# Side-chain swaps in a nanobody designed against a pyrophosphokinase

A methionine, set among alanines and ringed by charged residues, marks a largely helical patch on 2-amino-4-hydroxy-6-hydroxymethyldihydropteridine pyrophosphokinase from unclassified Candidatus Hydrogenedentes. This enzyme is the target, and the binder is a 112-residue nanobody (VHH). Structures and outcomes are computed rather than measured, with rankings reflecting how favorably each predicted interface is rated.

Target sequence: MNEPSFKTCYISVGGNIHPEETIPRALEMLHAAHIIRGISTFYRTPPINRPEQPHYLNGAVMLPFEGQLRELKYAVLRPIEEALGRKRTVDKFAARAIDLDVVLCGQLVIEEPGLVIPDPDIRKRPFLAAALLELNRALVLPDDNTSLRALVNDEQRRALVPDVPFTTLLRERFLK

Starting nanobody: EVQLVESGGGLVQAGGSLRLSCVASGIDISNHVMAWYRQPPGNERDWVATIFLDDTYYADSVKGRFTVSRDNAKNTLYLQMNSLEPEDTATYYCWDLQKRIWGQGTLVTVSS

This is the structural model for those sequences.
């Protein structure tokens, strides 16, 4: 019998419309389908180019996954986002109830329409690199072998605004 | 063997109602995230409604007209569709998020 082949996948999680309600609900749905093995600190982050919008709560989770990553994106994550009120608009800065993205999975490198792994946001957003490092300190981006430690320095890490009560709630709910 | 089998589609006049059923076999769907999708002719599948435990969620286009429900004793998912419009014409699919499986679909045609 062949051994099952699965990878640790990292999912960025965020939203700024009632995120204290919406994010736990999204994680309940995700956890029911794929057991969450780790939850990073969630950070309060400002919306991009829309200072009038509420701040985001953003973090990352990790889970084992077997199968095609396009299936994880479109058959698992997208249905959860749709159920919880994500609208698809041309305004990429619009407020969002929930945003779930596969950002990294094992050593996979994918560049397809709608699916780019490693996600470029890992290099662009300090909270995401910090969250991923929290989940696995040895992470390396498989496309160019950059260590995630090189992507965020101590000053950037200290500038992040953690939401400790919210993070604790999520970890107690799903990680027991 | 896990299967989802949809039924209840058909031709209906605008303003009418239909109830779709999705019978699951080989799995217990009582704690699964279950959904209805629809595929209008020549288009991609669109999300319609989701049920998880006691919570229900609806696409804006069907909110107030469609109701998703589940009968755990019959292992069956339902979609009650009221006030049907021609834009509701599509093949309707049942979907199980945990097993990542689709049913075969049931066609709903709404005439004007």
């Amino acid at each position: 019998m062949n051994e099952p082949s699965f990878k640790t996948c990292y999912i960025s999680v965020g939203g700024n419309i009632h995120p204290e309600e919406t994010i736990p609900r999204a994680l309940e749905m995700l956890h029911a389908a794929h057991i969450i093995r780790g939850i990073s600190t969630f950070y309060r982050t400002p919306p991009i180019n829309r200072p009038e919008q509420p701040h985001y709560l953003n973090g990352a989770v990790m889970l084992p996954f077997e199968g095609q990553l396009r299936e994880l994106k479109y058959a698992v994550l997208r249905p959860i986002e749709e159920a919880l009120g994500r609208k698809r608009t041309v305004d990429k800065f619009a407020a969002r109830a929930i945003d779930l993205d596969v950002v990294l999975c094992g050593q996979l490198v994918i560049e397809e329409p709608g699916l780019v792994i490693p996600d470029p946001d890992i290099r662009k957003r300090p909270f995401l690199a910090a969250a991923l490092l929290e989940l696995n300190r040895a992470l390396v981006l498989p496309d160019d072998n950059t260590s995630l430690r090189a992507l965020v320095n101590d000053e950037q890490r200290r500038a992040l605004v953690p939401d400790v009560p919210f993070t604790t709630l999520l970890r107690e709910r799903f990680l027991k | 063997e896990v299967q989802l089998v949809e039924s209840g589609g058909g031709l209906v006049q605008a303003g009418g109602s239909l109830r779709l059923s999705c019978v699951a076999s080989g799995i217990d769907i009582s704690n699964h995230v279950m959904a209805w999708y629809r595929q209008p002719p020549g288009n991609e599948r669109d999300w319609v409604a989701t049920i998880f435990l006691d919570d229900t969620y609806y696409a804006d286009s069907v909110k107030g007209r469609f109701t998703v429900s589940r009968d755990n004793a019959k292992n069956t998912l339902y979609l009650q569709m009221n006030s049907l419009e021609p834009e509701d014409t599509a093949t309707y699919y049942c979907w199980d998020l945990q097993k990542r499986i689709w049913g075969q679909g049931t066609l709903v045609t709404v005439s004007s």

Numbering is sequential along each chain and follows no antibody scheme. In the starting model, the nanobody's CDR1 and CDR2 loops meet target Met29, its framework residues Tyr37 and Trp47 lie against target Glu82, and CDR3 reaches toward target Val76. Each mutant is built on and compared with the current lead, initially the starting design.

## p.Thr50Glu/p.Leu97Ser

The double mutant p.Thr50Glu/p.Leu97Ser ranks far lower and is dropped. In the current lead, binder Thr50 in CDR2 rests on target Ala83, while Leu97 in CDR3 nestles among target Ala33, Val76, Pro79 and Ile80. The mutant cannot be placed reliably. A charge beside the alanine or the loss of leucine's nonpolar bulk could be responsible, but the effects cannot be separated.

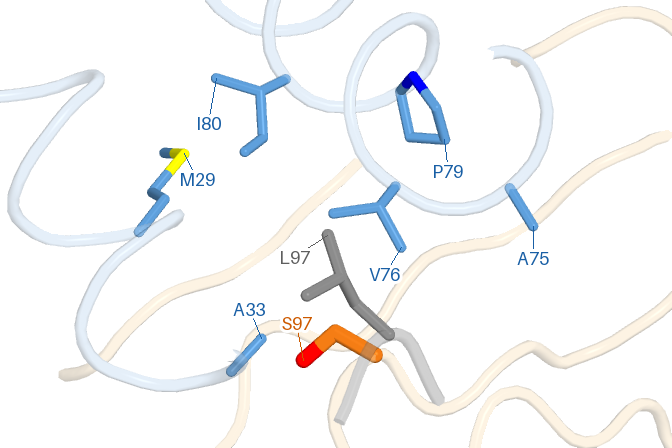
The p.Leu97Ser swap laid onto the earlier pose, with the old side chain gray, the new one orange, and target residues including Ala33, Val76, Pro79 and Ile80 blue. Only one of the repeated predictions is pictured each time, with dashes for its possible hydrogen bonds; the description keeps to bonds found in a majority of the models.

## p.Tyr57Arg

With p.Tyr57Arg, the design ranks far lower. Binder Tyr57 in CDR2 covers target Met29, Ala83 and Leu84, and no dependable arrangement emerges once arginine replaces it. A flexible, charged side chain is probably a poor substitute for a flat ring on this nonpolar surface.

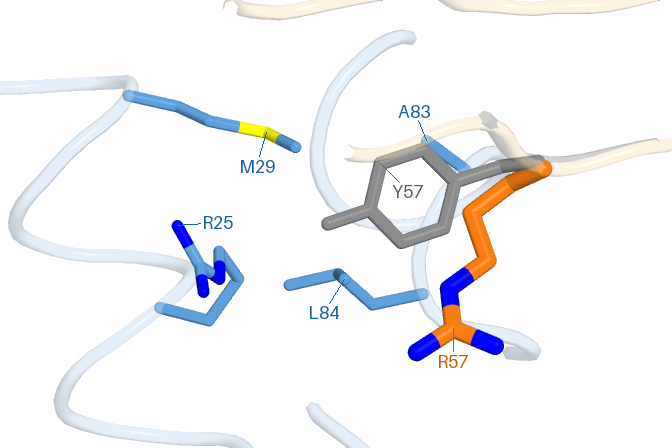
The p.Tyr57Arg swap overlaid on the earlier pose, beside target Arg25, Met29, Ala83 and Leu84.

## p.Tyr57Phe

The p.Tyr57Phe mutant ranks about level with the current lead, which keeps its tyrosine. Phenylalanine preserves the contacts with target Met29, Ala83 and Leu84 and also meets Arg25. The hydroxyl therefore seems dispensable, with the ring doing the useful work.

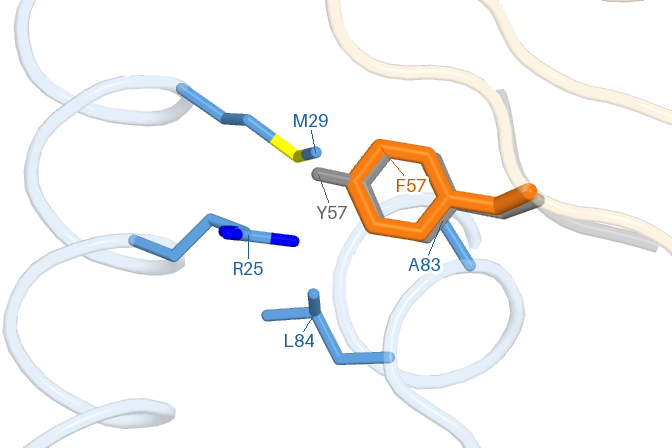
The p.Tyr57Phe swap with target Arg25, Met29, Ala83 and Leu84.

## p.Leu97Arg

A far lower rank follows p.Leu97Arg. The binder's leucine fits against target Ala33, Val76, Pro79 and Ile80, whereas the arginine mutant has no trustworthy placement. None of those target side chains can compensate a positive charge, so stripping water from arginine here is likely to be costly.

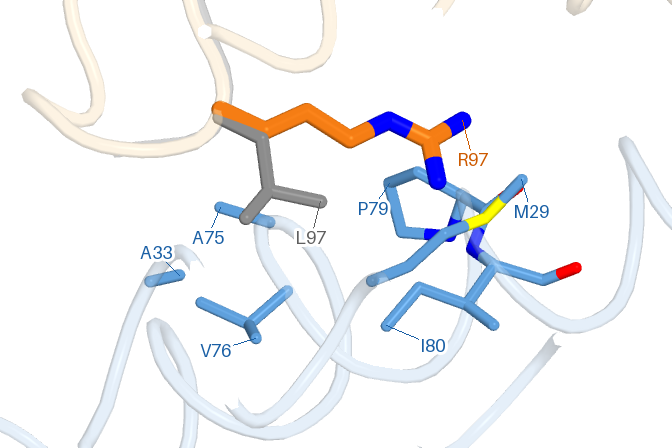
The p.Leu97Arg swap superimposed on the earlier pose, near target Ala33, Val76, Pro79 and Ile80.

## p.Tyr57Asn

The p.Tyr57Asn swap leaves the design ranked far lower. It removes the binder ring that spans target Met29, Ala83 and Leu84, and the predicted complex becomes uncertain. Since phenylalanine is tolerated, asparagine is presumably too small and polar to cover this patch.

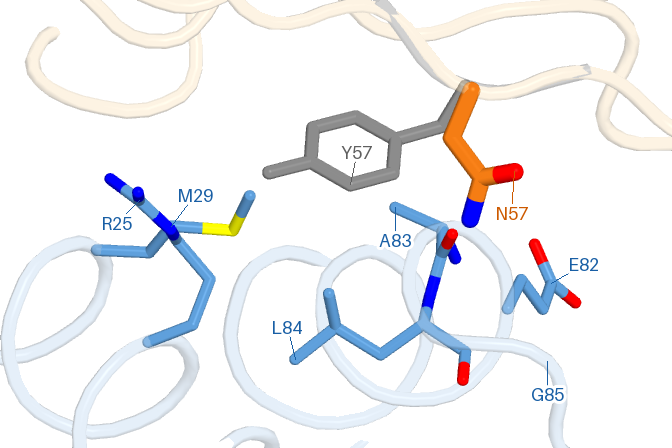
The p.Tyr57Asn swap laid onto the earlier pose, with target residues including Met29, Ala83 and Leu84.

## p.Arg100Ser

Mutant p.Arg100Ser ranks far below the current lead. Binder Arg100 in CDR3 lies along target Phe65, Glu71 and Val76, forming a salt bridge with Glu71 and a hydrogen bond to the Glu66 backbone. Serine has neither the reach nor the charge for this role, which may explain why the mutant finds no convincing position.

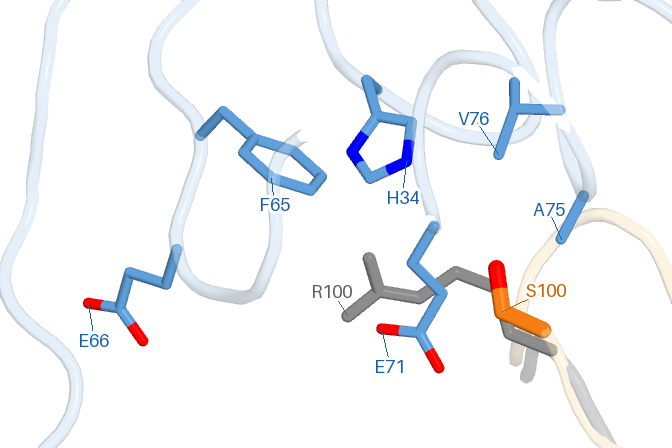
The p.Arg100Ser swap near target Phe65, Glu66, Glu71 and Val76.

## p.Asp55Gly

The design carrying p.Asp55Gly ranks far lower. Binder Asp55 in CDR2 forms a salt bridge with target Arg25, and the glycine mutant yields no reliable complex. Glycine both removes the charge and loosens the backbone, and either could contribute.

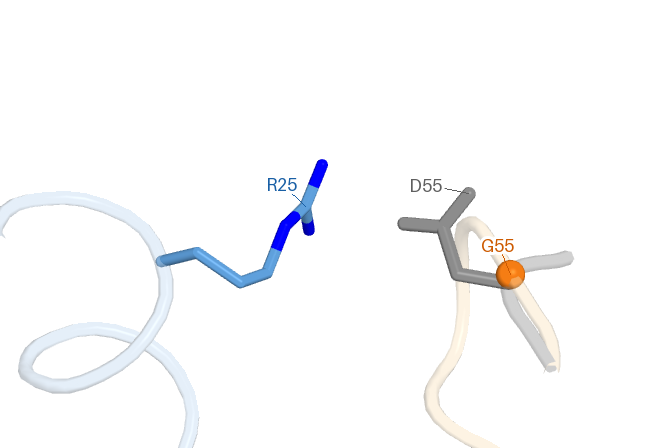
The p.Asp55Gly swap overlaid on the earlier pose, opposite target Arg25.

## p.Asp55Thr

With p.Asp55Thr, the rank is far lower, and the starting design remains the current lead. Threonine cannot reproduce the aspartate's charge pairing with target Arg25, and the mutant's placement is doubtful. Because threonine does not share glycine's flexibility, the lost negative charge is the simplest explanation for both results.

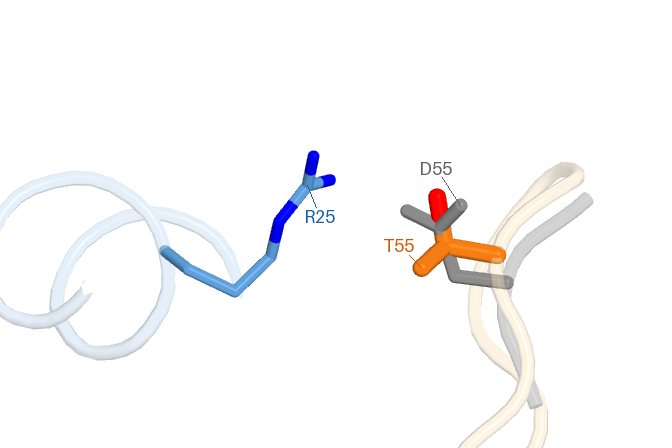
The p.Asp55Thr swap beside target Arg25.

## p.Arg100Lys

The p.Arg100Lys mutant ranks higher and becomes the current lead. Lysine gives up arginine's salt bridge with target Glu71 and its contacts with Phe65 and the Glu66 backbone. It still lies against Glu71 and Val76, and now touches Ala75 and hydrogen-bonds to His34. Elsewhere, binder Tyr57 gains contact with target Arg25, while binder Leu97 loses target Ala33. The slimmer tip of lysine may suit this edge of the site better while retaining length and charge.

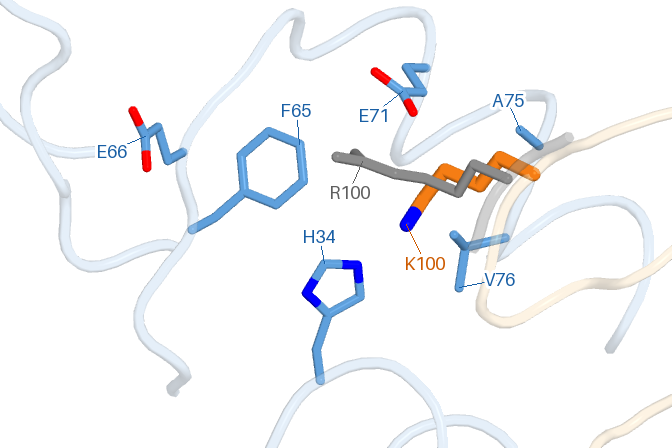
The p.Arg100Lys swap among target His34, Phe65, Glu66, Glu71, Ala75 and Val76.

## p.Trp95Phe

Adding p.Trp95Phe gives a higher rank, and the swap is carried forward alongside Lys100. Binder Trp95 in CDR3 contacts target Ala75, and the smaller phenylalanine reaches Pro79 as well. Binder Lys100 also settles against target His34, while binder Tyr57 loses its contact with target Arg25. A more compact ring plausibly sits more comfortably against the helix.

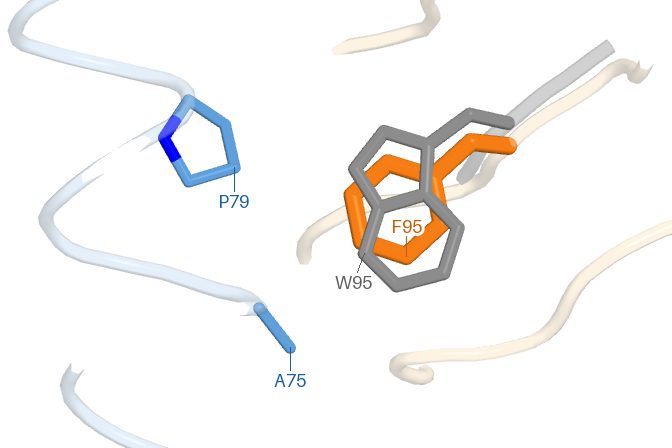
The p.Trp95Phe swap with target Ala75 and Pro79.

## p.Tyr57Val

Mutant p.Tyr57Val ranks far lower. Binder Tyr57 still covers target Met29, Ala83 and Leu84 in the current lead, but the valine version cannot be positioned with confidence. Nonpolar character alone appears insufficient, since a short, branched side chain lacks the reach and flat face of a ring.

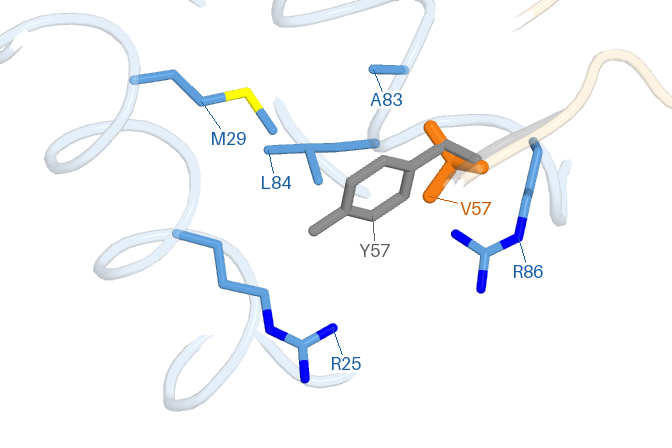
The p.Tyr57Val swap superimposed on the earlier pose, near target Arg25, Met29, Ala83, Leu84 and Arg86.

## p.Leu97Arg/p.Lys100Leu

Together, p.Leu97Arg/p.Lys100Leu rank far below the current lead. There, binder Leu97 rests on target Val76 and Pro79, and binder Lys100 hydrogen-bonds to target His34. The mutant, whose predicted arrangement is unreliable, adds charge at a nonpolar spot and removes it from a partly polar one. The earlier p.Leu97Arg result suggests that this swap could suffice for the fall, so the effect of Leu100 remains unknown.

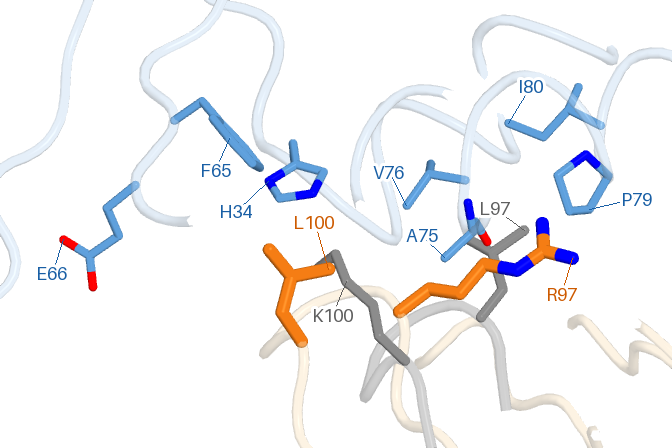
The p.Leu97Arg/p.Lys100Leu swaps with target residues including His34, Val76, Pro79 and Ile80.

## p.Lys100Arg

The reversion p.Lys100Arg ranks far lower. It replaces the lysine that bonds to target His34 and lies along Glu71, Ala75 and Val76, and no credible complex results. The direction agrees with the earlier preference for lysine, but the contacts do not explain the size of the fall. The starting design accommodates arginine alongside binder Trp95, so positions 95 and 100 may influence each other.

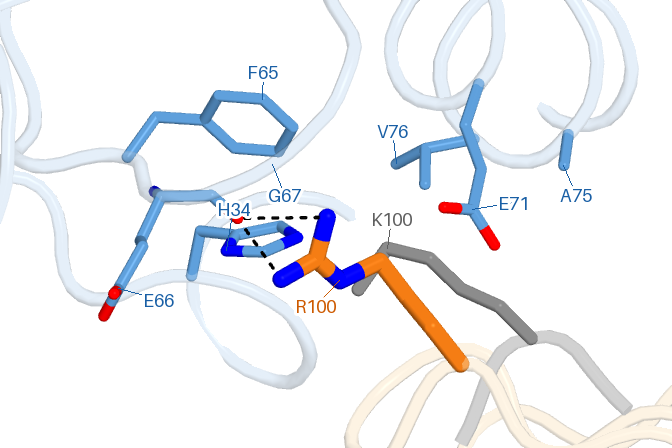
The p.Lys100Arg swap near target His34, Glu66, Glu71, Ala75 and Val76.

## p.Thr50Ser

A far lower rank results from p.Thr50Ser. Binder Thr50 touches target Ala83, while the serine mutant's position is unresolved. Serine keeps the hydroxyl but lacks the methyl group, which may fill a small space against the alanine or steady the binder locally. So modest a contact does not fully account for so large an effect.

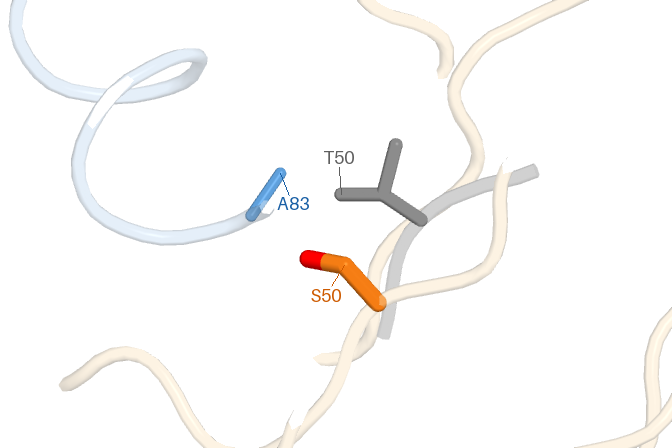
The p.Thr50Ser swap beside target Ala83.

## p.Phe52Tyr

The p.Phe52Tyr mutant ranks far lower. At this binder CDR2 position, both rings lie against target Glu28 and Met29, so the contacts offer no explanation. One possibility is that the added hydroxyl is partly shielded from water without gaining a partner.

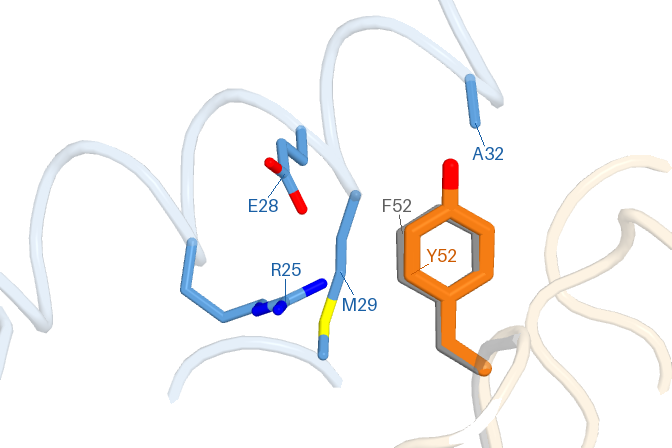
The p.Phe52Tyr swap with target Arg25, Glu28, Met29 and Ala32.

## p.Thr50Ile/p.Lys100Ser

With p.Thr50Ile/p.Lys100Ser, the design ranks far lower, and neither swap is kept. Binder residue 50 shifts from target Ala83 to Pro79, while Ser100 only grazes target His34 and Glu71 and loses lysine's hydrogen bond. In the binder framework, Tyr37 trades its hydrogen bond with target Glu82 for one with the Ala75 backbone, Trp47 meets target Pro79, and Asp46 comes close to the similarly charged target Glu82. These changes suggest that the nanobody slides into a less favorable position, though neither swap can be singled out.

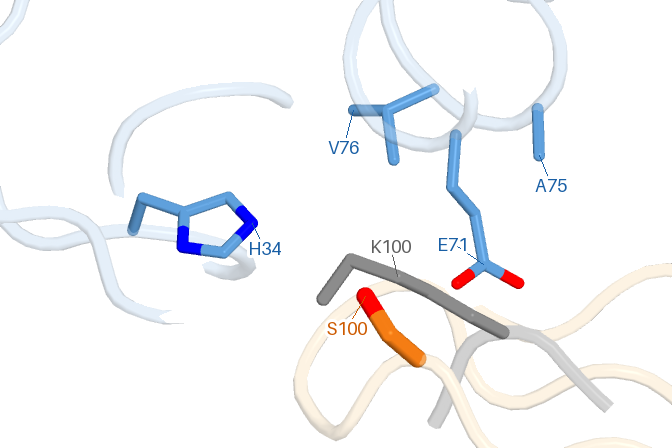
The p.Lys100Ser swap near target His34, Glu71, Ala75 and Val76.

## p.Leu53Lys/p.Gln98Val

The double mutant p.Leu53Lys/p.Gln98Val ranks higher and takes over as the current lead. Binder Leu53 in CDR2 has no consistent contact with the target, whereas Lys53 just brushes target Glu28. In CDR3, Val98 rests on target Ala32 and Ala33, as glutamine does. Valine may better match these nonpolar methyl groups, and lysine may add a weak attraction to the glutamate, but the gain can only be assigned to the pair.

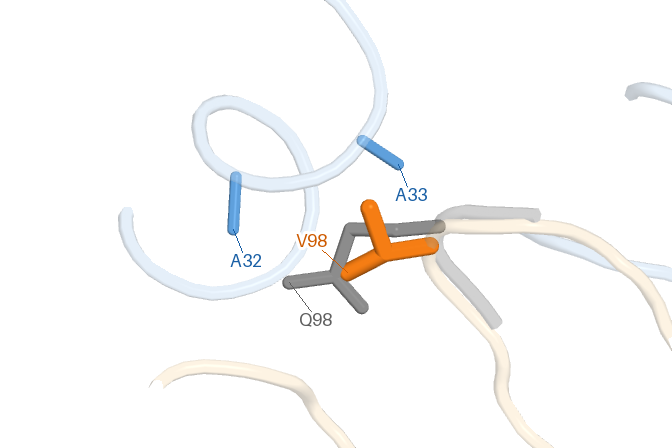
The p.Gln98Val swap against target Ala32 and Ala33.

## p.Leu53Lys/p.Trp95Phe/p.Gln98Val/p.Arg100Lys

The best design overall carries p.Leu53Lys/p.Trp95Phe/p.Gln98Val/p.Arg100Lys. It ranks far higher than the starting nanobody and its interface is predicted with confidence, although actual binding is untested.

Final sequence: EVQLVESGGGLVQAGGSLRLSCVASGIDISNHVMAWYRQPPGNERDWVATIFKDDTYYADSVKGRFTVSRDNAKNTLYLQMNSLEPEDTATYYCFDLVKKIWGQGTLVTVSS

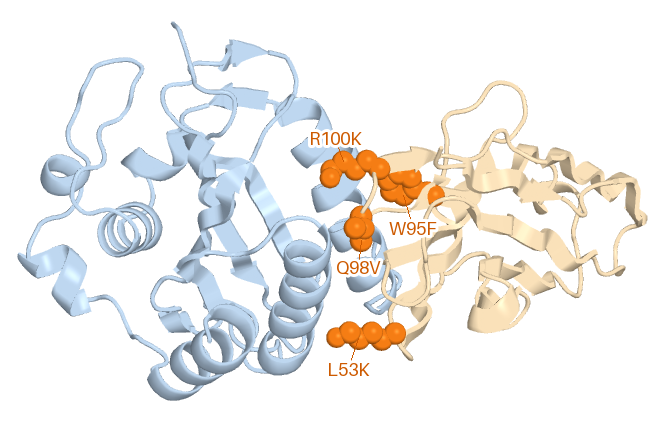
The whole final complex, with the target pale blue, the binder pale orange, and side chains that differ from the start shown as orange spheres.

## What the predictions favor at this site

The predictions favor closely fitted nonpolar side chains over the middle of the site. Binder position 57 calls for an aromatic ring, tyrosine or phenylalanine, across target Met29, Ala83 and Leu84. Nearby, phenylalanine is preferred to tyrosine at binder position 52, and threonine to serine at 50. In CDR3, the favored residues are Phe95 against target Ala75 and Leu97 against target Val76 and Pro79. Binder Val33, Tyr37 and Trp47 also contribute contacts, but no swap tests them.

Around the rim, charged residues are favored in specific places. Lysine is the best residue tried at binder position 100, where it hydrogen-bonds to target His34. Aspartate is preferred at binder position 55, although its starting salt bridge with target Arg25 is not among the final contacts. Binder Lys53 and Val98 are supported only in combination.

The predictions argue against arginine at binder position 97, nonaromatic residues at 57, loss of the acid at 55 and a short side chain at 100. Even conservative swaps deserve caution, because removing a methyl at 50 or adding a hydroxyl at 52 sharply weakens predicted binding.